The surface this nanobody covers is a hydrophobic patch, made partly of helices and partly of loops, with several acidic side chains around it. It belongs to a carrier domain-containing protein from Bacillota, and the sequence here may be just one domain of that protein.

Target: MQQSPVTVEQIITMISEVKQDPSCLTRLDRDSDIIHDAGLDSIQLIHFILRVEDDFNVEIDFEEFDMEHLGSIQAFCNFVSLEANQGQAVEEQVKTV

Starting nanobody: EVQLVESGGGVVQPGGSLRLSCAASGFNIKYYILAWYRQAAGIERELIASIDLFDEINYVDSVKGRFTISRDNSENTMYLQMNSLRAEDTGLYYCARSKFLLRRPDYWGQGTLVTVSS

Every structure and outcome here is computed, with no binding experiment behind it. Numbering runs sequentially along each chain and follows no antibody scheme. All mutations are in the nanobody, and each round starts from the incumbent, the best design so far.

In round 1, if leucines 101 and 102 in CDR3 both become asparagine, the incumbent is predicted to remain the better binder. Leu101 lies against the target's Phe62, Phe65 and Met67, whereas Asn101 keeps only Phe62 and Asn102 has no lasting contact. Hydrogen bonds elsewhere go too. Polar amides probably make poor partners for this greasy surface.

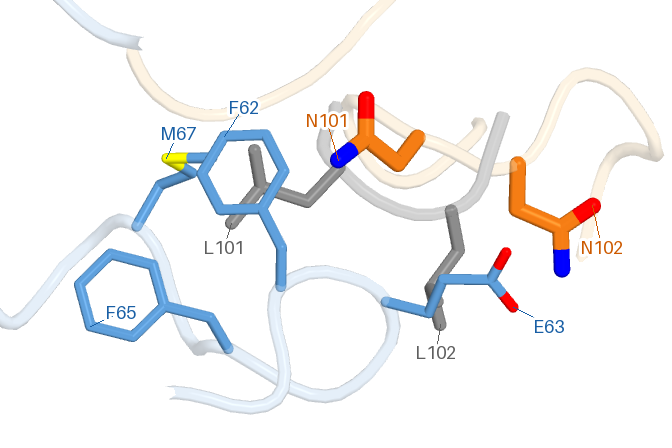
Leucines 101 and 102 to asparagine, with old side chains gray, new ones orange, and target Phe62, Glu63, Phe65 and Met67 blue. These views use one predicted model apiece and draw its polar contacts as dashes; some don't hold up in repeat predictions, and the text doesn't count them.

Round 2 changes tyrosine 31 to aspartate and phenylalanine 100 to serine, and predicted affinity falls sharply. Tyr31, in CDR1, hydrogen-bonds to target Asp33 and rests against His36, Met67, Glu68 and Gly71. Phe100, in CDR3, covers the target's Ser42, Leu45, Ile46 and Met67. The mutant cannot be placed reliably, so the cost of losing each ring is unknown.

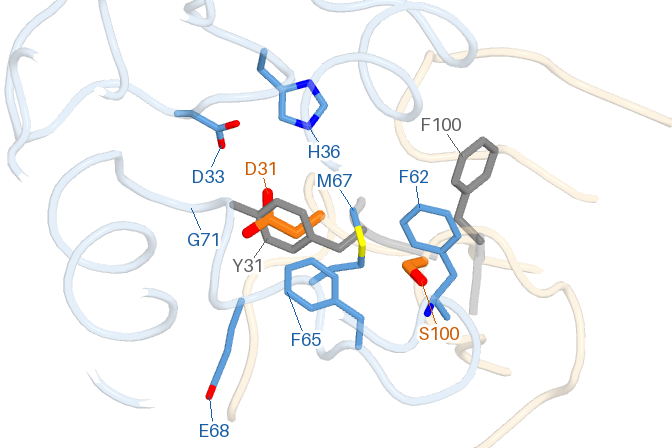
Tyrosine 31 to aspartate and phenylalanine 100 to serine, with target Asp33, His36, Phe62 and Met67.

For round 3, asparagine 28 to tyrosine with phenylalanine 54 to arginine, the prediction is weaker binding. Position 28, in CDR1, keeps its backbone hydrogen bond to target Glu68. Phe54, in CDR2, nestles among the target's Ile35, Leu40, Asp41, Ser42 and Leu45. Arginine gives up most of that to hydrogen-bond with the target backbone at Gly39 and Leu40, apparently a poor exchange.

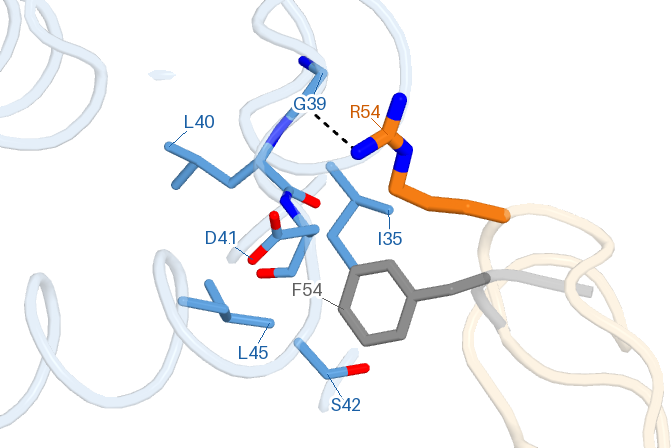
Phenylalanine 54 to arginine, with target Ile35, Gly39, Leu40 and Leu45.

Given tyrosine 31 to threonine and glutamate 56 to histidine in round 4, the nanobody is expected to bind far less readily. No dependable pose emerges. Glu56, in CDR2, only grazes target Ser42, so I suspect the threonine, which is too short to span the surface that tyrosine covers.

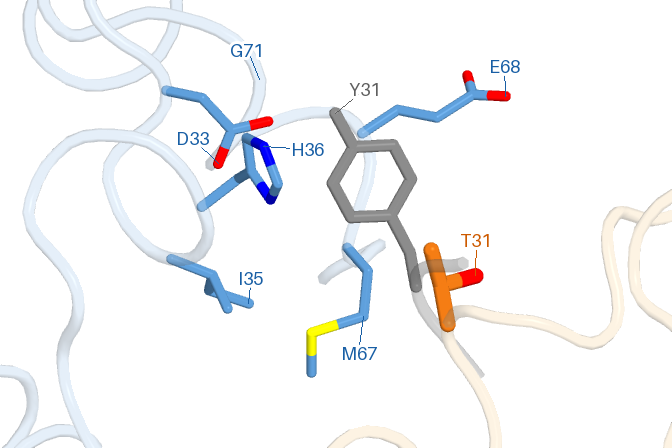
Tyrosine 31 to threonine, with target Asp33, His36 and Met67.

With phenylalanine 27 to leucine and tyrosine 31 to glutamate in round 5, the incumbent stays far ahead in predicted binding. Phe27, in CDR1, merely brushes target Glu68. The mutant's placement is uncertain, but glutamate would bring negative charge near the target's Asp33 and Glu68 while removing a well-seated ring.

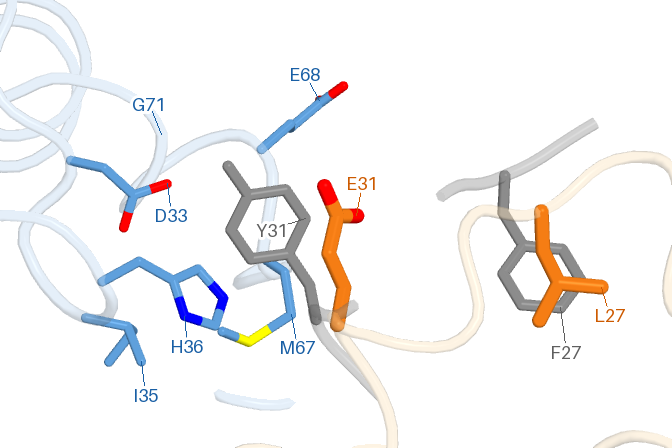
Tyrosine 31 to glutamate and phenylalanine 27 to leucine, with target Asp33, His36 and Glu68.

Round 6 takes asparagine 28 to tyrosine and lysine 99 to tyrosine, and computed affinity falls. Tyr28 adds packing against target Glu68. In CDR3, Tyr99 leans on target Met67 but lacks the lysine's hydrogen bond to the Glu63 backbone. That bond may be worth more than the new packing, though neither mutation is tested alone.

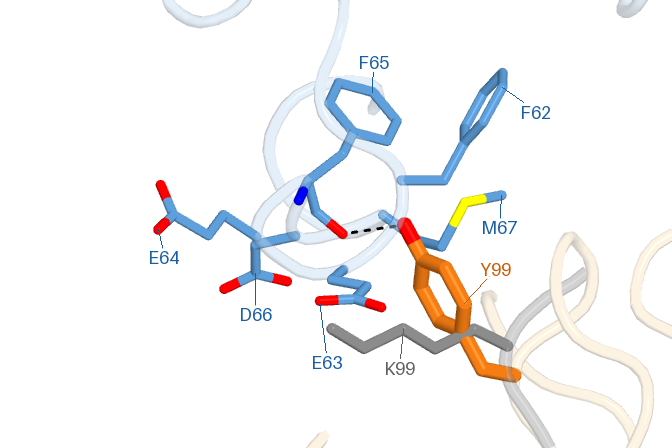
Lysine 99 to tyrosine, with target residues Phe62 through Met67.

The prediction for round 7, phenylalanine 54 to arginine with leucine 101 to glycine, is severely compromised affinity. There is no trustworthy pose to inspect. The mutations remove hydrophobic side chains from two places, beside target Ile35 and beside target Phe62, and glycine may also loosen CDR3.

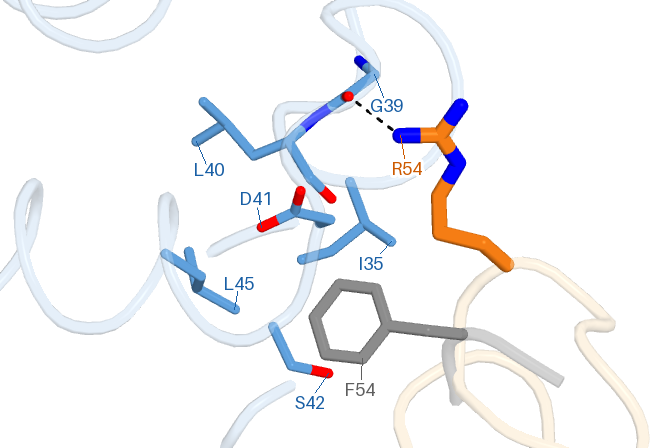
Phenylalanine 54 to arginine, with target Ile35, Leu40 and Leu45.

Carrying lysine 30 to valine and leucine 102 to tryptophan in round 8, the nanobody is predicted to bind about as before, and the incumbent stays. Position 30, in CDR1, hydrogen-bonds to target His36 through its backbone, which valine preserves. Trp102 keeps target Glu63 but leaves Phe62, and the nanobody's Arg104 loses its salt bridge to Glu63. A new backbone bond from nanobody Leu53 to target His36 may compensate.

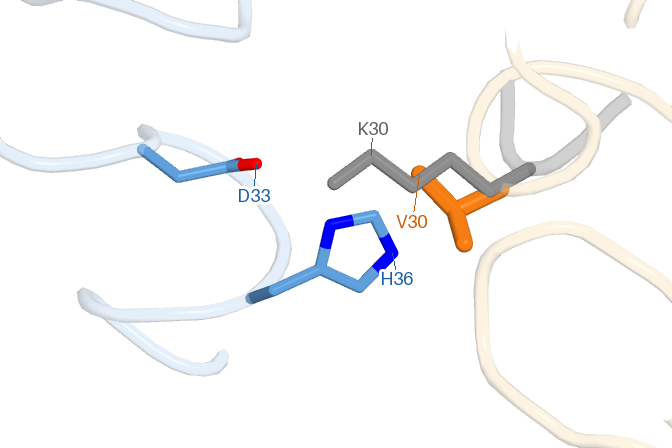
Lysine 30 to valine, with target Asp33 and His36.

When round 9 changes leucine 102 to phenylalanine and arginine 103 to proline, the incumbent is outperformed in predicted binding, and both mutations carry forward. The contacts explain little. Phe102 touches target Phe62 and Glu63 as leucine did, position 103 has no stable contact either way, and elsewhere there are both gains and losses. Proline might steady CDR3 by restricting its backbone.

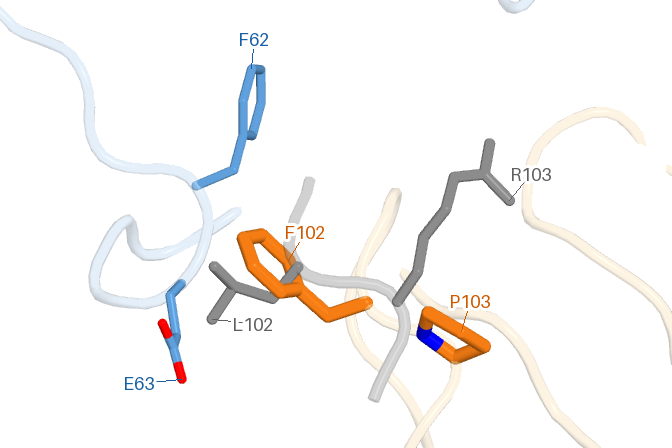
Leucine 102 to phenylalanine and arginine 103 to proline, with target Phe62 and Glu63.

Round 10 changes asparagine 28 to threonine and phenylalanine 102 back to leucine, and modelled affinity holds steady, so neither is kept. Threonine preserves the backbone and side-chain hydrogen bonds to target Glu68, and Leu102 still touches target Glu63. The ring at 102 looks dispensable, which hints that the proline mattered in round 9.

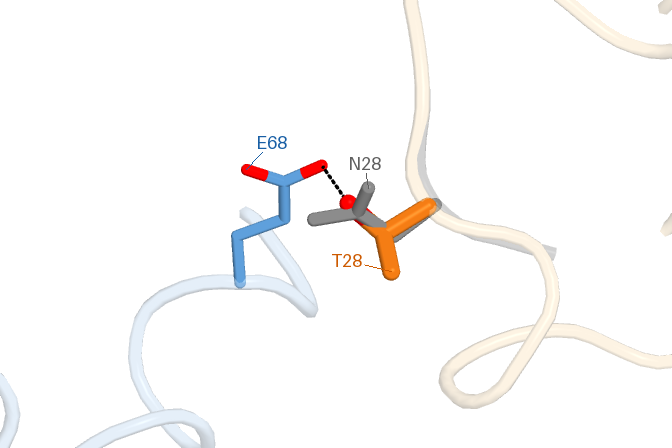
Asparagine 28 to threonine, with target Glu68.

For round 11, phenylalanine 54 to alanine with phenylalanine 100 to tyrosine, the computed verdict is much weaker binding. The complex has no convincing pose. Alanine presumably cannot fill the space by target Ile35 and Leu40, while tyrosine brings a hydroxyl to the largely nonpolar target surface around Leu45, Ile46 and Phe62.

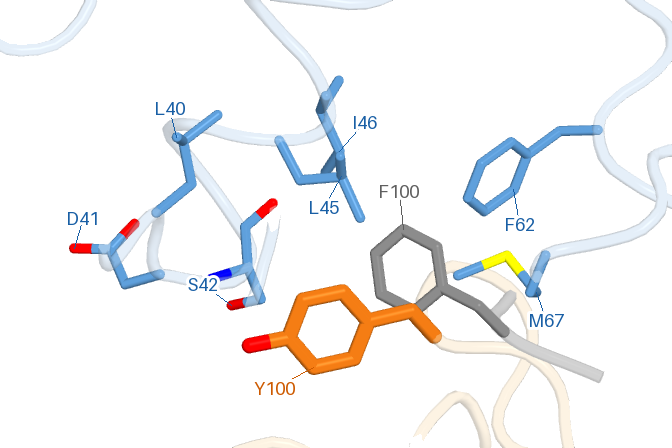
Phenylalanine 100 to tyrosine, with target Ser42, Leu45, Ile46 and Phe62.

With tyrosine 32 to proline and phenylalanine 54 to glutamate in round 12, the nanobody is expected to bind much less readily. Again it cannot be positioned with confidence. Tyr32 only skims target Asp66 and Met67, but proline could distort CDR1, and glutamate would put a charge into a hydrophobic site next to target Asp41.

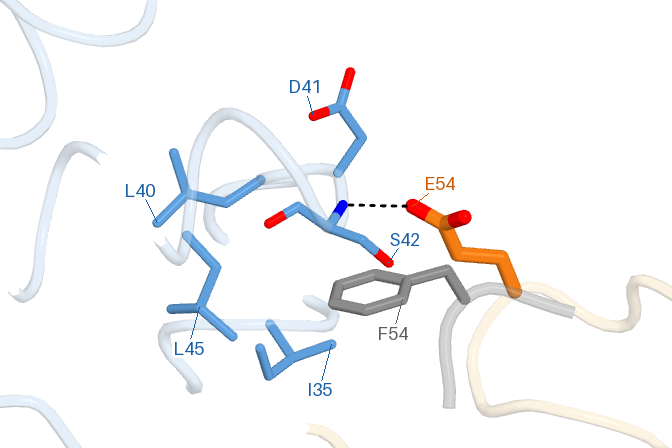
Phenylalanine 54 to glutamate, with target Ile35, Leu40 and Asp41.

If phenylalanine 27 goes to asparagine and phenylalanine 102 to aspartate, as in round 13, the incumbent remains the better predicted binder. Position 27 stays marginal, but Asp102 lets go of target Phe62 and Glu63, perhaps repelled by the glutamate. Nanobody Tyr31 also loses packing against target Asp33 and His36, so Phe27 may help support CDR1.

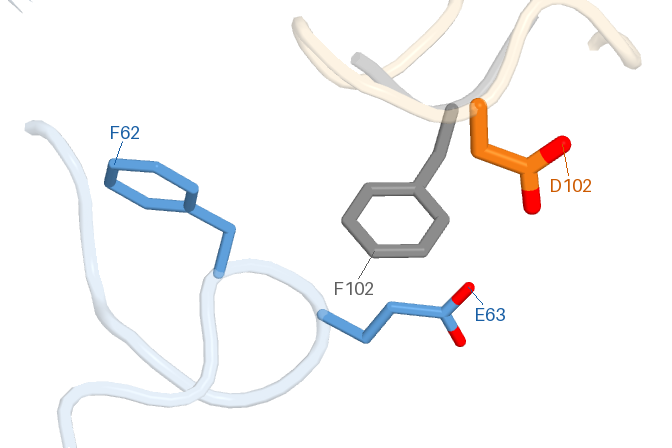
Phenylalanine 102 to aspartate, with target Phe62 and Glu63.

Round 14 changes leucine 101 to phenylalanine and phenylalanine 102 to leucine, and predicted affinity rises, making this the incumbent. Leu101 had been touching target Ile46 and Phe62, whereas the ring reaches Leu45, Ile49, Phe62, Phe65 and Met67. Nanobody Lys99 gains hydrogen bonds to the target backbone at Phe62 and Phe65, although its neighbour Phe100 gives up some packing. Since position 102 keeps the same partners, fuller coverage of the patch by Phe101 is the likelier explanation, though it is not isolated.

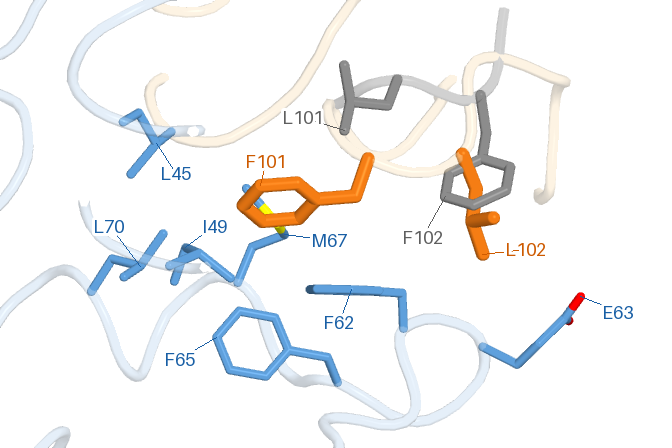
Leucine 101 to phenylalanine and phenylalanine 102 to leucine, with target Leu45, Ile49, Phe62, Phe65 and Met67.

The prediction for round 15, asparagine 28 to aspartate with aspartate 55 to glycine, is essentially unaltered affinity, and the incumbent stands. Asp28 retains only the backbone hydrogen bond to target Glu68, suggesting that the side-chain contacts add little. Position 55, in CDR2, has no persistent contact before or after.

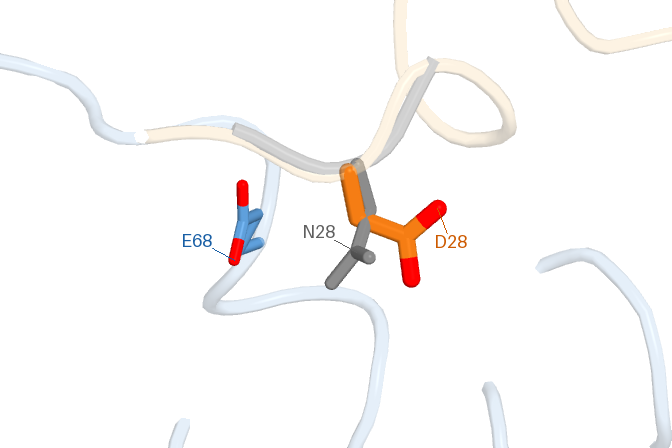
Asparagine 28 to aspartate, with target Glu68.

Given tyrosine 31 to phenylalanine and phenylalanine 100 to alanine in round 16, the nanobody is predicted to bind far less readily. Phe31 keeps most of the packing but, lacking the hydroxyl, loses target Asp33. Ala100 leaves the target's Ser42, Leu45 and Ile46 and touches only Met67. Either loss could matter, and a new salt bridge from nanobody Lys30 to target Asp33 does not rescue the design.

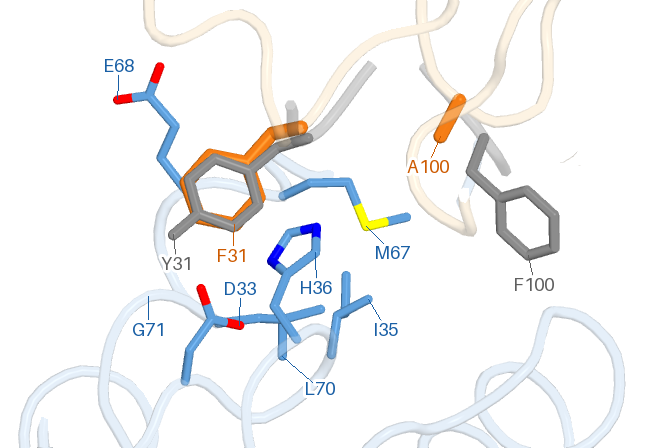
Tyrosine 31 to phenylalanine and phenylalanine 100 to alanine, with target Asp33, His36 and Met67.

When round 17 takes phenylalanine 54 to arginine and phenylalanine 100 to tyrosine, the incumbent is by far the better predicted binder. Arg54 again trades hydrophobic packing for bonds to the target backbone at Gly39 and Leu40. Tyr100 shifts from target Ile46 toward Asp41, and nanobody Phe101 slips from target Ile49 to Ile46, suggesting that the whole aromatic cluster is disturbed.

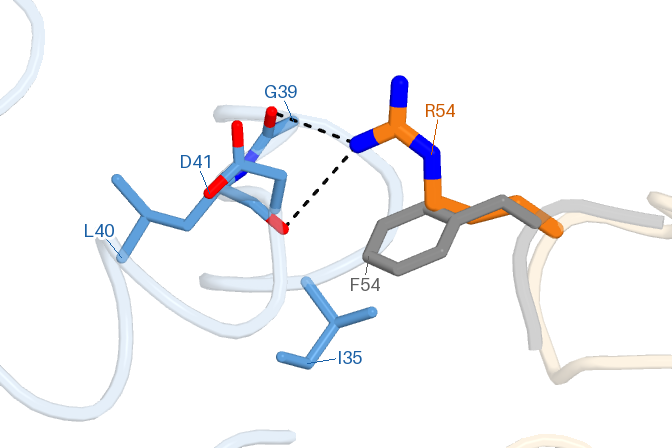
Phenylalanine 54 to arginine, with the old binder laid onto the new pose beside target Ile35, Gly39, Leu40 and Asp41.

Round 18 changes asparagine 28 to aspartate and leucine 34 to methionine, and computed affinity holds level, so neither is adopted. Asp28 keeps its backbone bond to target Glu68 despite the neighbouring like charges, perhaps because solvent screens them. Position 34, in CDR1, does not engage the target with either side chain.

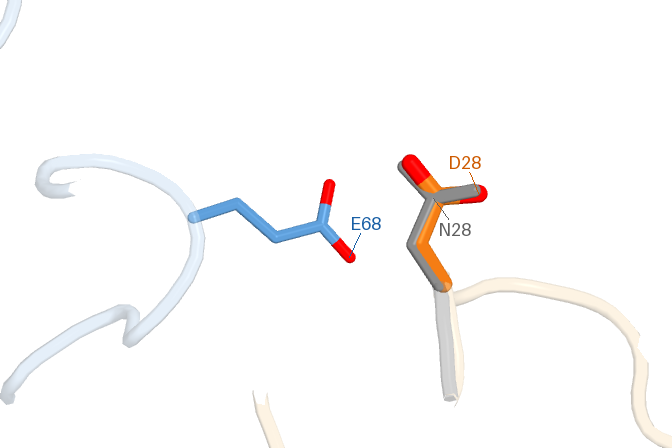
Asparagine 28 to aspartate, beside target Glu68.

For round 19, phenylalanine 54 to aspartate with arginine 104 to leucine, the prediction is greatly weakened binding. No reliable pose is available, but the mutations remove both the CDR2 ring and the charge with which the incumbent's Arg104, in CDR3, pairs with target Glu63. Round 9 lost that salt bridge and still improved, so I suspect mainly position 54.

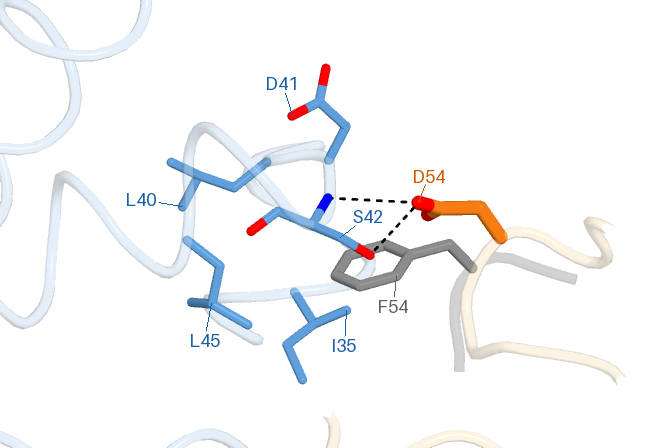
Phenylalanine 54 to aspartate, with target Ile35, Leu40, Asp41 and Leu45.

The best design is the one from round 14, which differs from the start by leucine 101 to phenylalanine and arginine 103 to proline. It is predicted to bind far better than the starting nanobody, with moderate confidence in the modelled interface.

Its sequence: EVQLVESGGGVVQPGGSLRLSCAASGFNIKYYILAWYRQAAGIERELIASIDLFDEINYVDSVKGRFTISRDNSENTMYLQMNSLRAEDTGLYYCARSKFFLPRPDYWGQGTLVTVSS

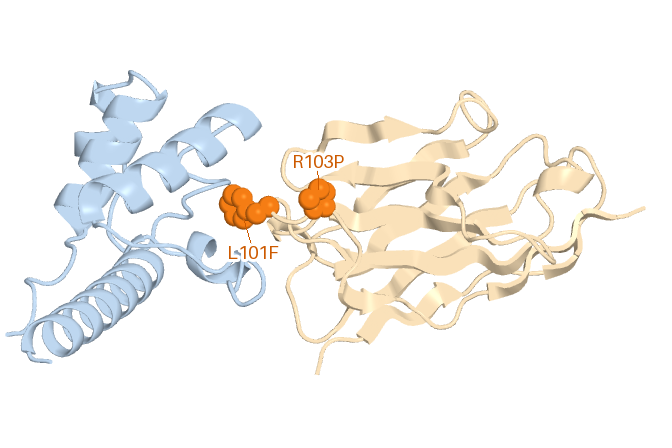
The whole final complex, with the target pale blue, the nanobody pale orange and the side chains that differ from the start as orange spheres.

The predictions favor a binder that covers this patch with aromatic rings: Tyr31 by target Asp33 and His36, Phe54 by target Ile35 and Leu40, Phe100 on target Leu45 and Ile46, and Phe101 reaching target Ile49, Phe62 and Phe65. Around these they favor lysine at 99 to bond with the target backbone, a hydrophobic residue at 102 and proline at 103. Positions 28 and 30, which bond through their own backbones, look more forgiving, although both designs with tyrosine at 28 fell behind. The things to avoid are small, polar or charged replacements at the aromatic positions, and acids at 31, 54 or 102, next to the target's own carboxylates. Every design that altered 31, 54 or 100 lost predicted affinity, but because the mutations came in pairs, each position's share remains an inference.